Nanobody edits against FlgB

An arginine juts from a helix of FlgB, a flagellar basal body rod protein from Actinomycetota, beside a pair of leucines. Here charge and hydrophobic surface meet within a helical site.

Target sequence: MFGDVTSVALRVAMSGLAARQRATADNVANIATPGFLAGRVQFEDSLRDAVRSGDVGRIASSGSTTSRSLEPTREDGNNVNLDTESISGTDTVLRYQLLTQAVTDRMSLLRTAMRTS

Starting nanobody: QVQLVESGGGLVQAGGSLRLSCAASGRTLRFYTTGWFRQAPGKEREIVGAIAGVGGRTYYADSVRGRVTISRDYAQNTVYLQMNSLKPEDTAVYYCAADVLPSSRVYHSPSDYDYWGQGTQVTVSS

Here is the predicted structure of the unmutated complex.
């Protein structure tokens, strides 16, 4: 079913990864902004808790949180590290692409299951 | 909820082979990382190998590399651990474990897995 736990968890995880990628882009855009602290998007722990509940509605409404990095700042108060953002961005894109393929596989499997044997 | 049941353990002579099965119910195993772990008496639970849920990348611990293969049968919703060239050192209780989220990663630590089977005993006689 399109609304089952696996399908919903895949979609919510992809949404979280998209939000994380946006935060990475915002961080890079603010590399020279005095006082800017890098944004970090976290969604996996909340999603895990929701999945453990078995409640599809809770899983579907599971959101992400954005917090500010506590890593040391430069003299201007900014703590964006481009190497860190590049690594995070690459990892996030790769994970997103793999989950996109997983969604496609899930939909193909569901179409096959809906046909008579 | 999600249940994992291992089977296929037993007594085997050194040099022999066994195939362990981990049958999953309550959830498809597709998209979720599965790991195989073992625990010998007096030792901590250690990874044997794992297969990523998305993408199917595998990992095998050095102590078993070249002697084990992890595979999946989606129709039976089962993950297999094929073990060849068994040694007395392989004697342990073997556990399968699964991630709670869809993932393209493999994990080495027992704390990274949420669902566990009850284990199946493998005894390798010399």
């Amino acid at each position: 079913m399109f609304g089952d736990v696996t399908s919903v968890a895949l979609r919510v995880a992809m949404s979280g990864l998209a939000a994380r990628q946006r935060a990475t882009a915002d961080n890079v855009a603010n590399i020279a902004t005095p006082g800017f602290l890098a944004g970090r998007v976290q969604f996996e722990d909340s999603l895990r808790d929701a999945v453990r509940s078995g409640d599809v509605g809770r899983i579907a409404s599971s959101g992400s949180t954005t917090s500010r990095s506590l890593e040391p700042t430069r003299e201007d108060g900014n703590n964006v590290n481009l190497d860190t953002e590049s690594i995070s961005g690459t990892d996030t894109v790769l994970r997103y692409q793999l989950l996109t393929q997983a969604v496609t596989d899930r939909m193909s499997l569901l179409r096959t299951a809906m046909r008579t044997s | 909820q999600v249940q994992l049941v291992e089977s296929g353990g037993g007594l085997v002579q050194a040099g022999g082979s066994l195939r362990l099965s981990c049958a999953a119910s309550g959830r498809t195993l597709r998209f979720y990382t599965t790991g195989w772990f073992r625990q010998a008496p007096g030792k901590e639970r250690e990874i044997v190998g794992a297969i990523a849920g998305v993408g199917g990348r595998t990992y095998y611990a050095d102590s078993v590399r070249g002697r084990v293969t992890i595979s999946r049968d989606y129709a039976q919703n089962t993950v297999y651990l094929q073990m060849n060239s068994l040694k007395p050192e392989d004697t342990a209780v073997y556990y399968c474990a699964a991630d709670v989220l869809p993932s393209s990663r493999v994990y080495h630590s027992p704390s990274d897995y949420d669902y566990w089977g009850q284990g199946t005993q493998v005894t390798v006689s010399s």

All structures and effects here are computer predictions, not measurements. Numbering runs sequentially along each chain, without an antibody scheme. Each round edits the nanobody's parent sequence, meaning the best design so far.

Problem 1. Binder V100, in CDR3, rests against target R48 and V51. What does V100→E do?

Solution. It ranks far worse, with no reliable pose, and is dropped. Although arginine is nearby, a carboxylate probably cannot replace hydrophobic contact with the target's valine.

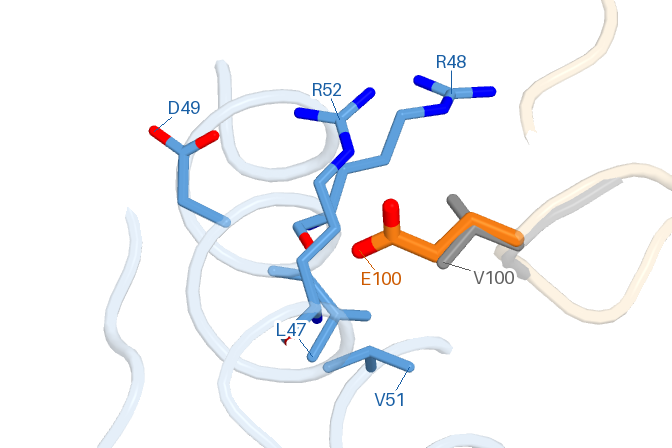
V100→E overlaid on the parent pose near target R48 and V51, with the old side chain gray, the new orange and target residues blue. Here and below, any dashes link polar atoms that lie close in one sampled model; a bond that most other predictions lack is treated as absent in the text.

Problem 2. Binder P102, also in CDR3, touches target A9 and L10. How does V100→E + P102→I fare?

Solution. The pair is expected to reduce affinity sharply, and its placement is uncertain. Glutamate alone already does this, so isoleucine's effect is unknown. The parent stays.

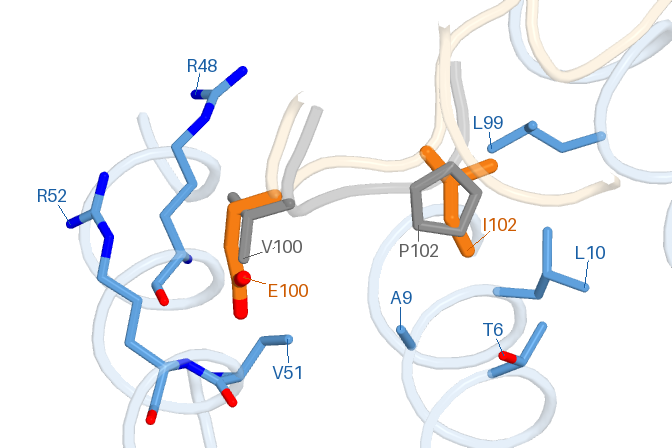
V100→E + P102→I overlaid on the parent pose near target A9, L10, R48 and V51.

Problem 3. In CDR1, binder F31 contacts target T6, A102, D105 and R106; in CDR3, binder D114 forms a salt bridge with target R52. What follows from F31→Y + D114→E?

Solution. The variant ranks much worse, lacks a dependable pose and is discarded. An added hydroxyl could crowd the ring's site, or a longer acid could misalign the bridge.

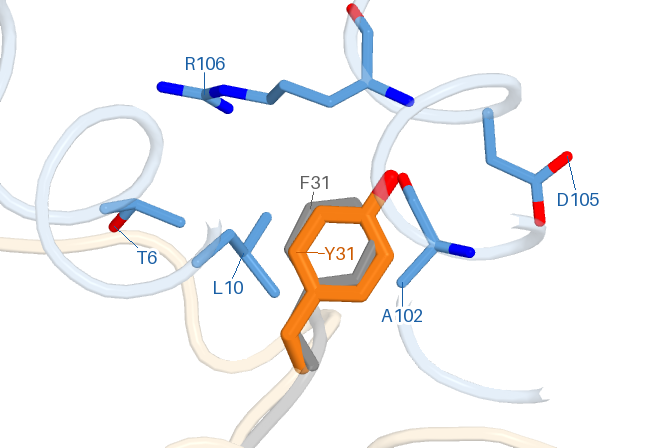
F31→Y overlaid on the parent pose near target T6, A102 and R106.

Problem 4. Binder V54, in CDR2, lies on target L98 and A102, while binder R105, in CDR3, sits near the similarly charged target R95. What about V54→N + R105→N?

Solution. It ranks worse, without a trustworthy pose, and is set aside. Losing hydrophobic contact may outweigh any relief from repulsion, though the edits are not separated.

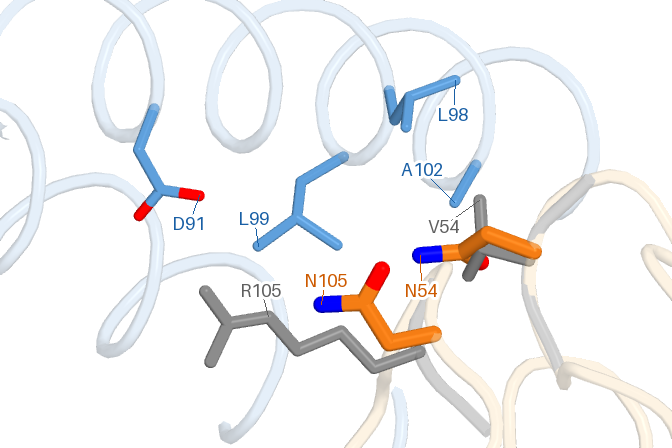
V54→N + R105→N overlaid on the parent pose near target L98 and A102.

Problem 5. Binder F31 and P102 meet neighboring target residues, including T6 and L10 respectively. What does F31→Y + P102→W give?

Solution. Predicted affinity falls steeply and no clear pose emerges, so the parent stands. Tryptophan may be too bulky, but tyrosine, present in both losing pairs, is also suspect.

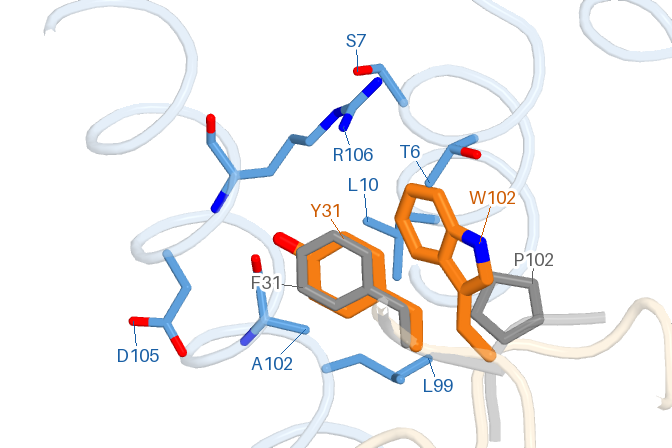
F31→Y + P102→W overlaid on the parent pose near target T6, L10 and A102.

Problem 6. Binder L101, in CDR3, nestles among target E44, L47, R48 and V51. How does L101→T compare?

Solution. It ranks far worse, with an unresolved pose, and is dropped. Threonine is probably too small and polar to cover this patch.

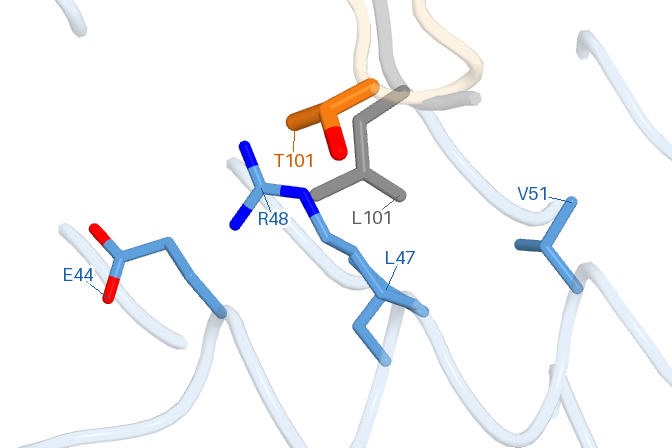
L101→T overlaid on the parent pose near target E44, L47, R48 and V51.

Problem 7. Binder R30, in CDR1, leans on target L109, and binder L101 occupies the same patch as before. What does R30→K + L101→N do?

Solution. A large reduction in affinity is expected, the pose is uncertain, and neither edit is kept. Asparagine may share threonine's polarity problem, although lysine could contribute.

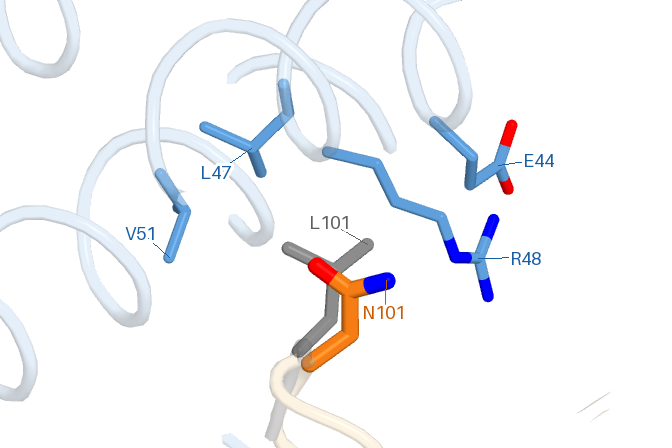
L101→N overlaid on the parent pose near target L47 and V51.

Problem 8. Binder L101 covers target L47 and its neighbors, and binder S104, in CDR3, touches target L98. What about L101→I + S104→T?

Solution. This is expected to enhance affinity greatly and becomes the parent sequence. Binder I101 retains target E44, L47 and R48 but leaves V51. Binder T104 hydrogen-bonds to target R95 and packs against R95, L98 and L99. Elsewhere, binder Y107 gains a hydrogen bond to target R48, and binder F31 trades target D105 for L10. The two beta-branched side chains may seat CDR3 better, but this round cannot divide the credit.

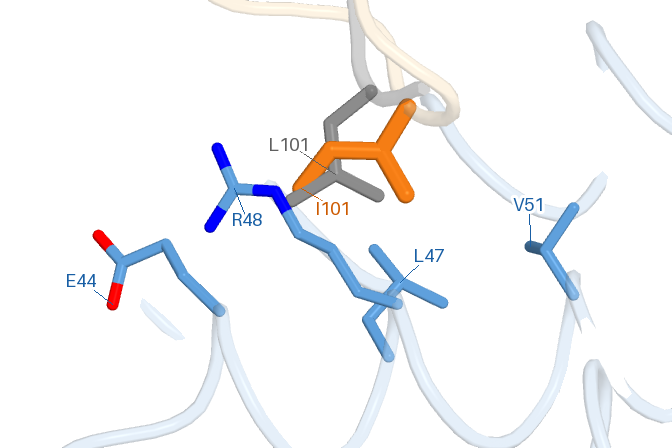
L101→I beside target E44, L47, R48 and V51.

Problem 9. Binder R105 now lies against target R95, positive beside positive. What does R105→D do?

Solution. It ranks better and is carried forward. Binder D105 forms a salt bridge with target R95, so repulsion has probably become attraction.

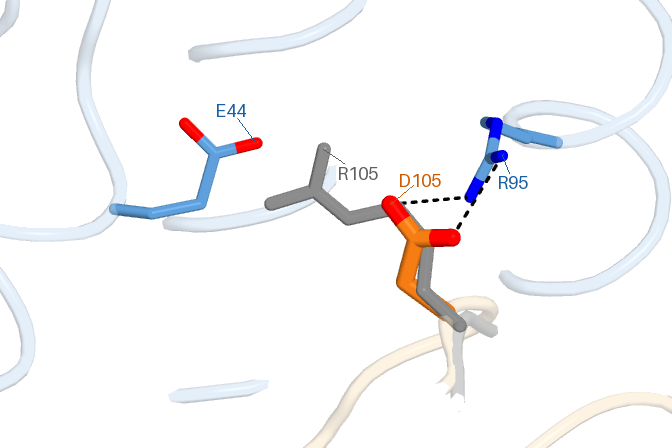
R105→D beside target E44 and R95.

Problem 10. Binder Y107, in CDR3, hydrogen-bonds to target R48. How does Y107→E fare?

Solution. The ranking is essentially unchanged, and the parent stays. Glutamate forms a salt bridge with target R48, but this may merely replace the hydrogen bond's contribution.

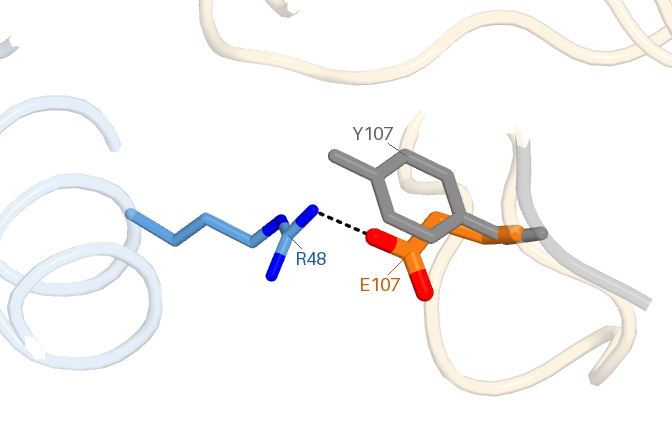
Y107→E beside target R48.

Problem 11. Binder I101 now contacts target E44, L47, R48 and V51, while binder D114 pairs with target R52. What follows from I101→V + D114→Q?

Solution. The pair ranks much worse and is discarded. Valine no longer reaches target E44, and neutral glutamine only grazes R52, without the salt bridge. Either loss could be responsible.

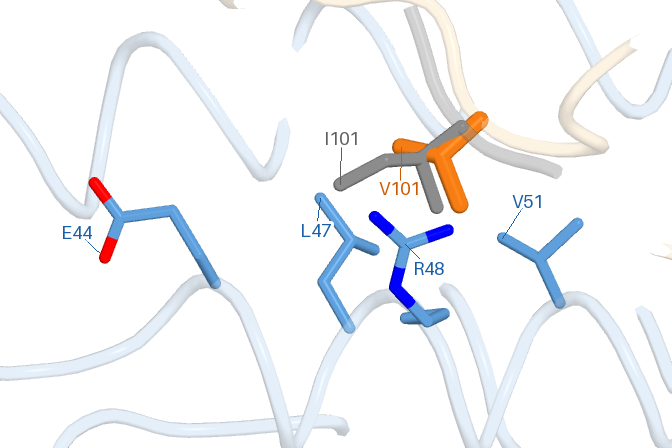
I101→V beside target E44, L47, R48 and V51.

Problem 12. With binder I101 in that same four-residue patch, what does I101→L do alone?

Solution. It is expected to reduce affinity greatly, so isoleucine stays. Leucine keeps target L47, R48 and V51 but loses E44. Binder R57 also moves away from target R95, which should ease repulsion. Since the starting leucine did reach E44, the contacts explain this only partly; isoleucine's branching probably fits the loop better.

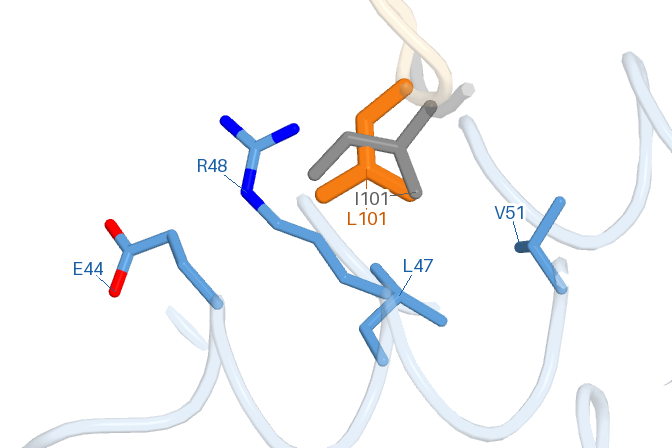
I101→L beside target E44, L47, R48 and V51.

Problem 13. Binder G26, in CDR1, has no lasting target contact, and binder V100 rests on target R48 and V51. What about G26→L + V100→Y?

Solution. The variant ranks far worse, has no reliable pose and is dropped. Tyrosine may overfill valine's space, or losing glycine may strain CDR1.

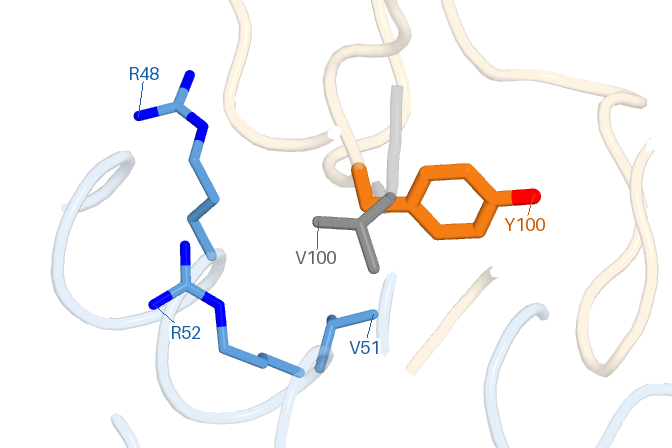
V100→Y beside target R48, V51 and R52.

Problem 14. Binder V54 now touches target L98, L99 and A102, and binder V100 still meets target R48 and V51. How does V54→S + V100→E compare?

Solution. Predicted affinity drops sharply, with no settled pose, and the parent remains. Both edits make hydrophobic contacts polar, but glutamate's earlier result leaves serine's role unclear.

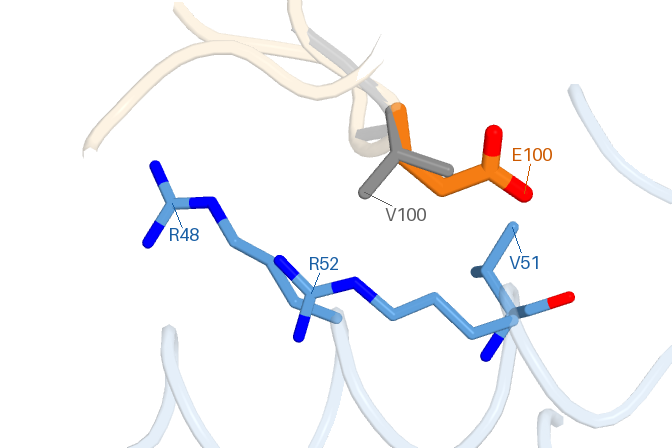
V100→E overlaid on the parent pose near target R48, V51 and R52.

Problem 15. In CDR1, binder R30 touches target L109, and binder Y32 both packs against and hydrogen-bonds to target T6. What does R30→M + Y32→L do?

Solution. It ranks much worse and is not kept. Methionine preserves the L109 contact, whereas leucine has no consistent partner, and binder T104 loses target L99. This points toward the missing tyrosine, without isolating it.

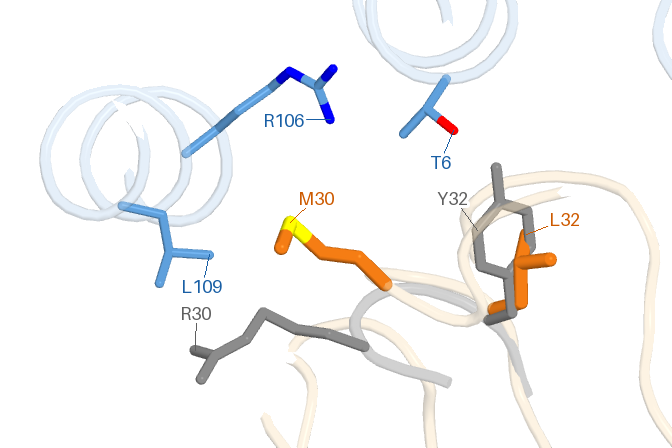
R30→M + Y32→L beside target T6, R106 and L109.

Problem 16. Binder T104 hydrogen-bonds to target R95 and touches R95, L98 and L99; binder Y107 hydrogen-bonds to target R48. What follows from T104→W + Y107→R?

Solution. The pair is expected to enhance affinity and becomes the parent sequence. Tryptophan keeps those packing partners, reaches target L17 and hydrogen-bonds to R95's backbone. Binder R107 sits near target R48 despite their like charges. Binder T28 and R30 gain target R106 and binder F31 gains L99, while the binder's R30 loses target L109 and its V54 loses A102. Broader hydrophobic contact plausibly outweighs the repulsion, though neither edit is tested alone.

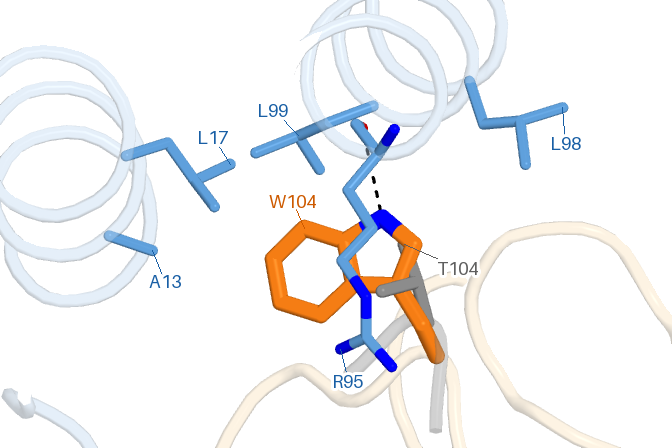
T104→W beside target L17, R95, L98 and L99.

The best design carries L101→I + S104→W + R105→D + Y107→R. It ranks far better than the start, with a confidently predicted interface.

Final nanobody: QVQLVESGGGLVQAGGSLRLSCAASGRTLRFYTTGWFRQAPGKEREIVGAIAGVGGRTYYADSVRGRVTISRDYAQNTVYLQMNSLKPEDTAVYYCAADVIPSWDVRHSPSDYDYWGQGTQVTVSS

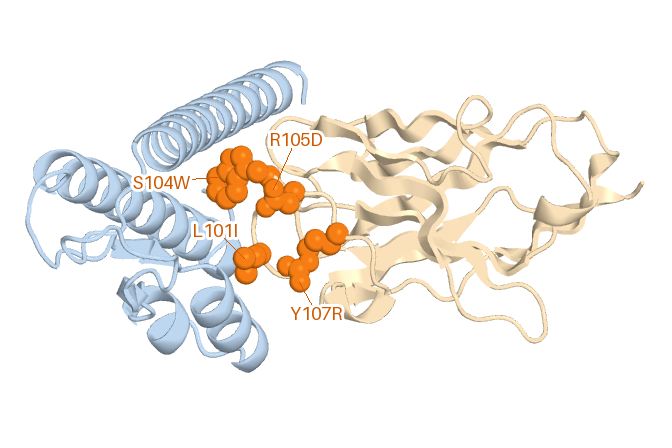
The final complex, with target pale blue, binder pale orange and side chains differing from the start as orange spheres.

The predictions favor a hydrophobic CDR3 flanked by acids. On the binder, that means valine at 100 and isoleucine at 101 against the target's E44–V51 stretch, proline at 102 against target A9 and L10, and tryptophan at 104 among the target's leucines. Binder aspartates at 99, 105 and 114 pair with target R48, R95 and R52 respectively. Binder position 107 appears tolerant of either charge.

The favored designs also retain binder F31 and Y32 near target T6, and binder V54 on target L98 and L99, although these are edited only in pairs. The predictions argue against glutamate at binder 100, polar residues or leucine at 101, and arginine at 105, facing the target's R95.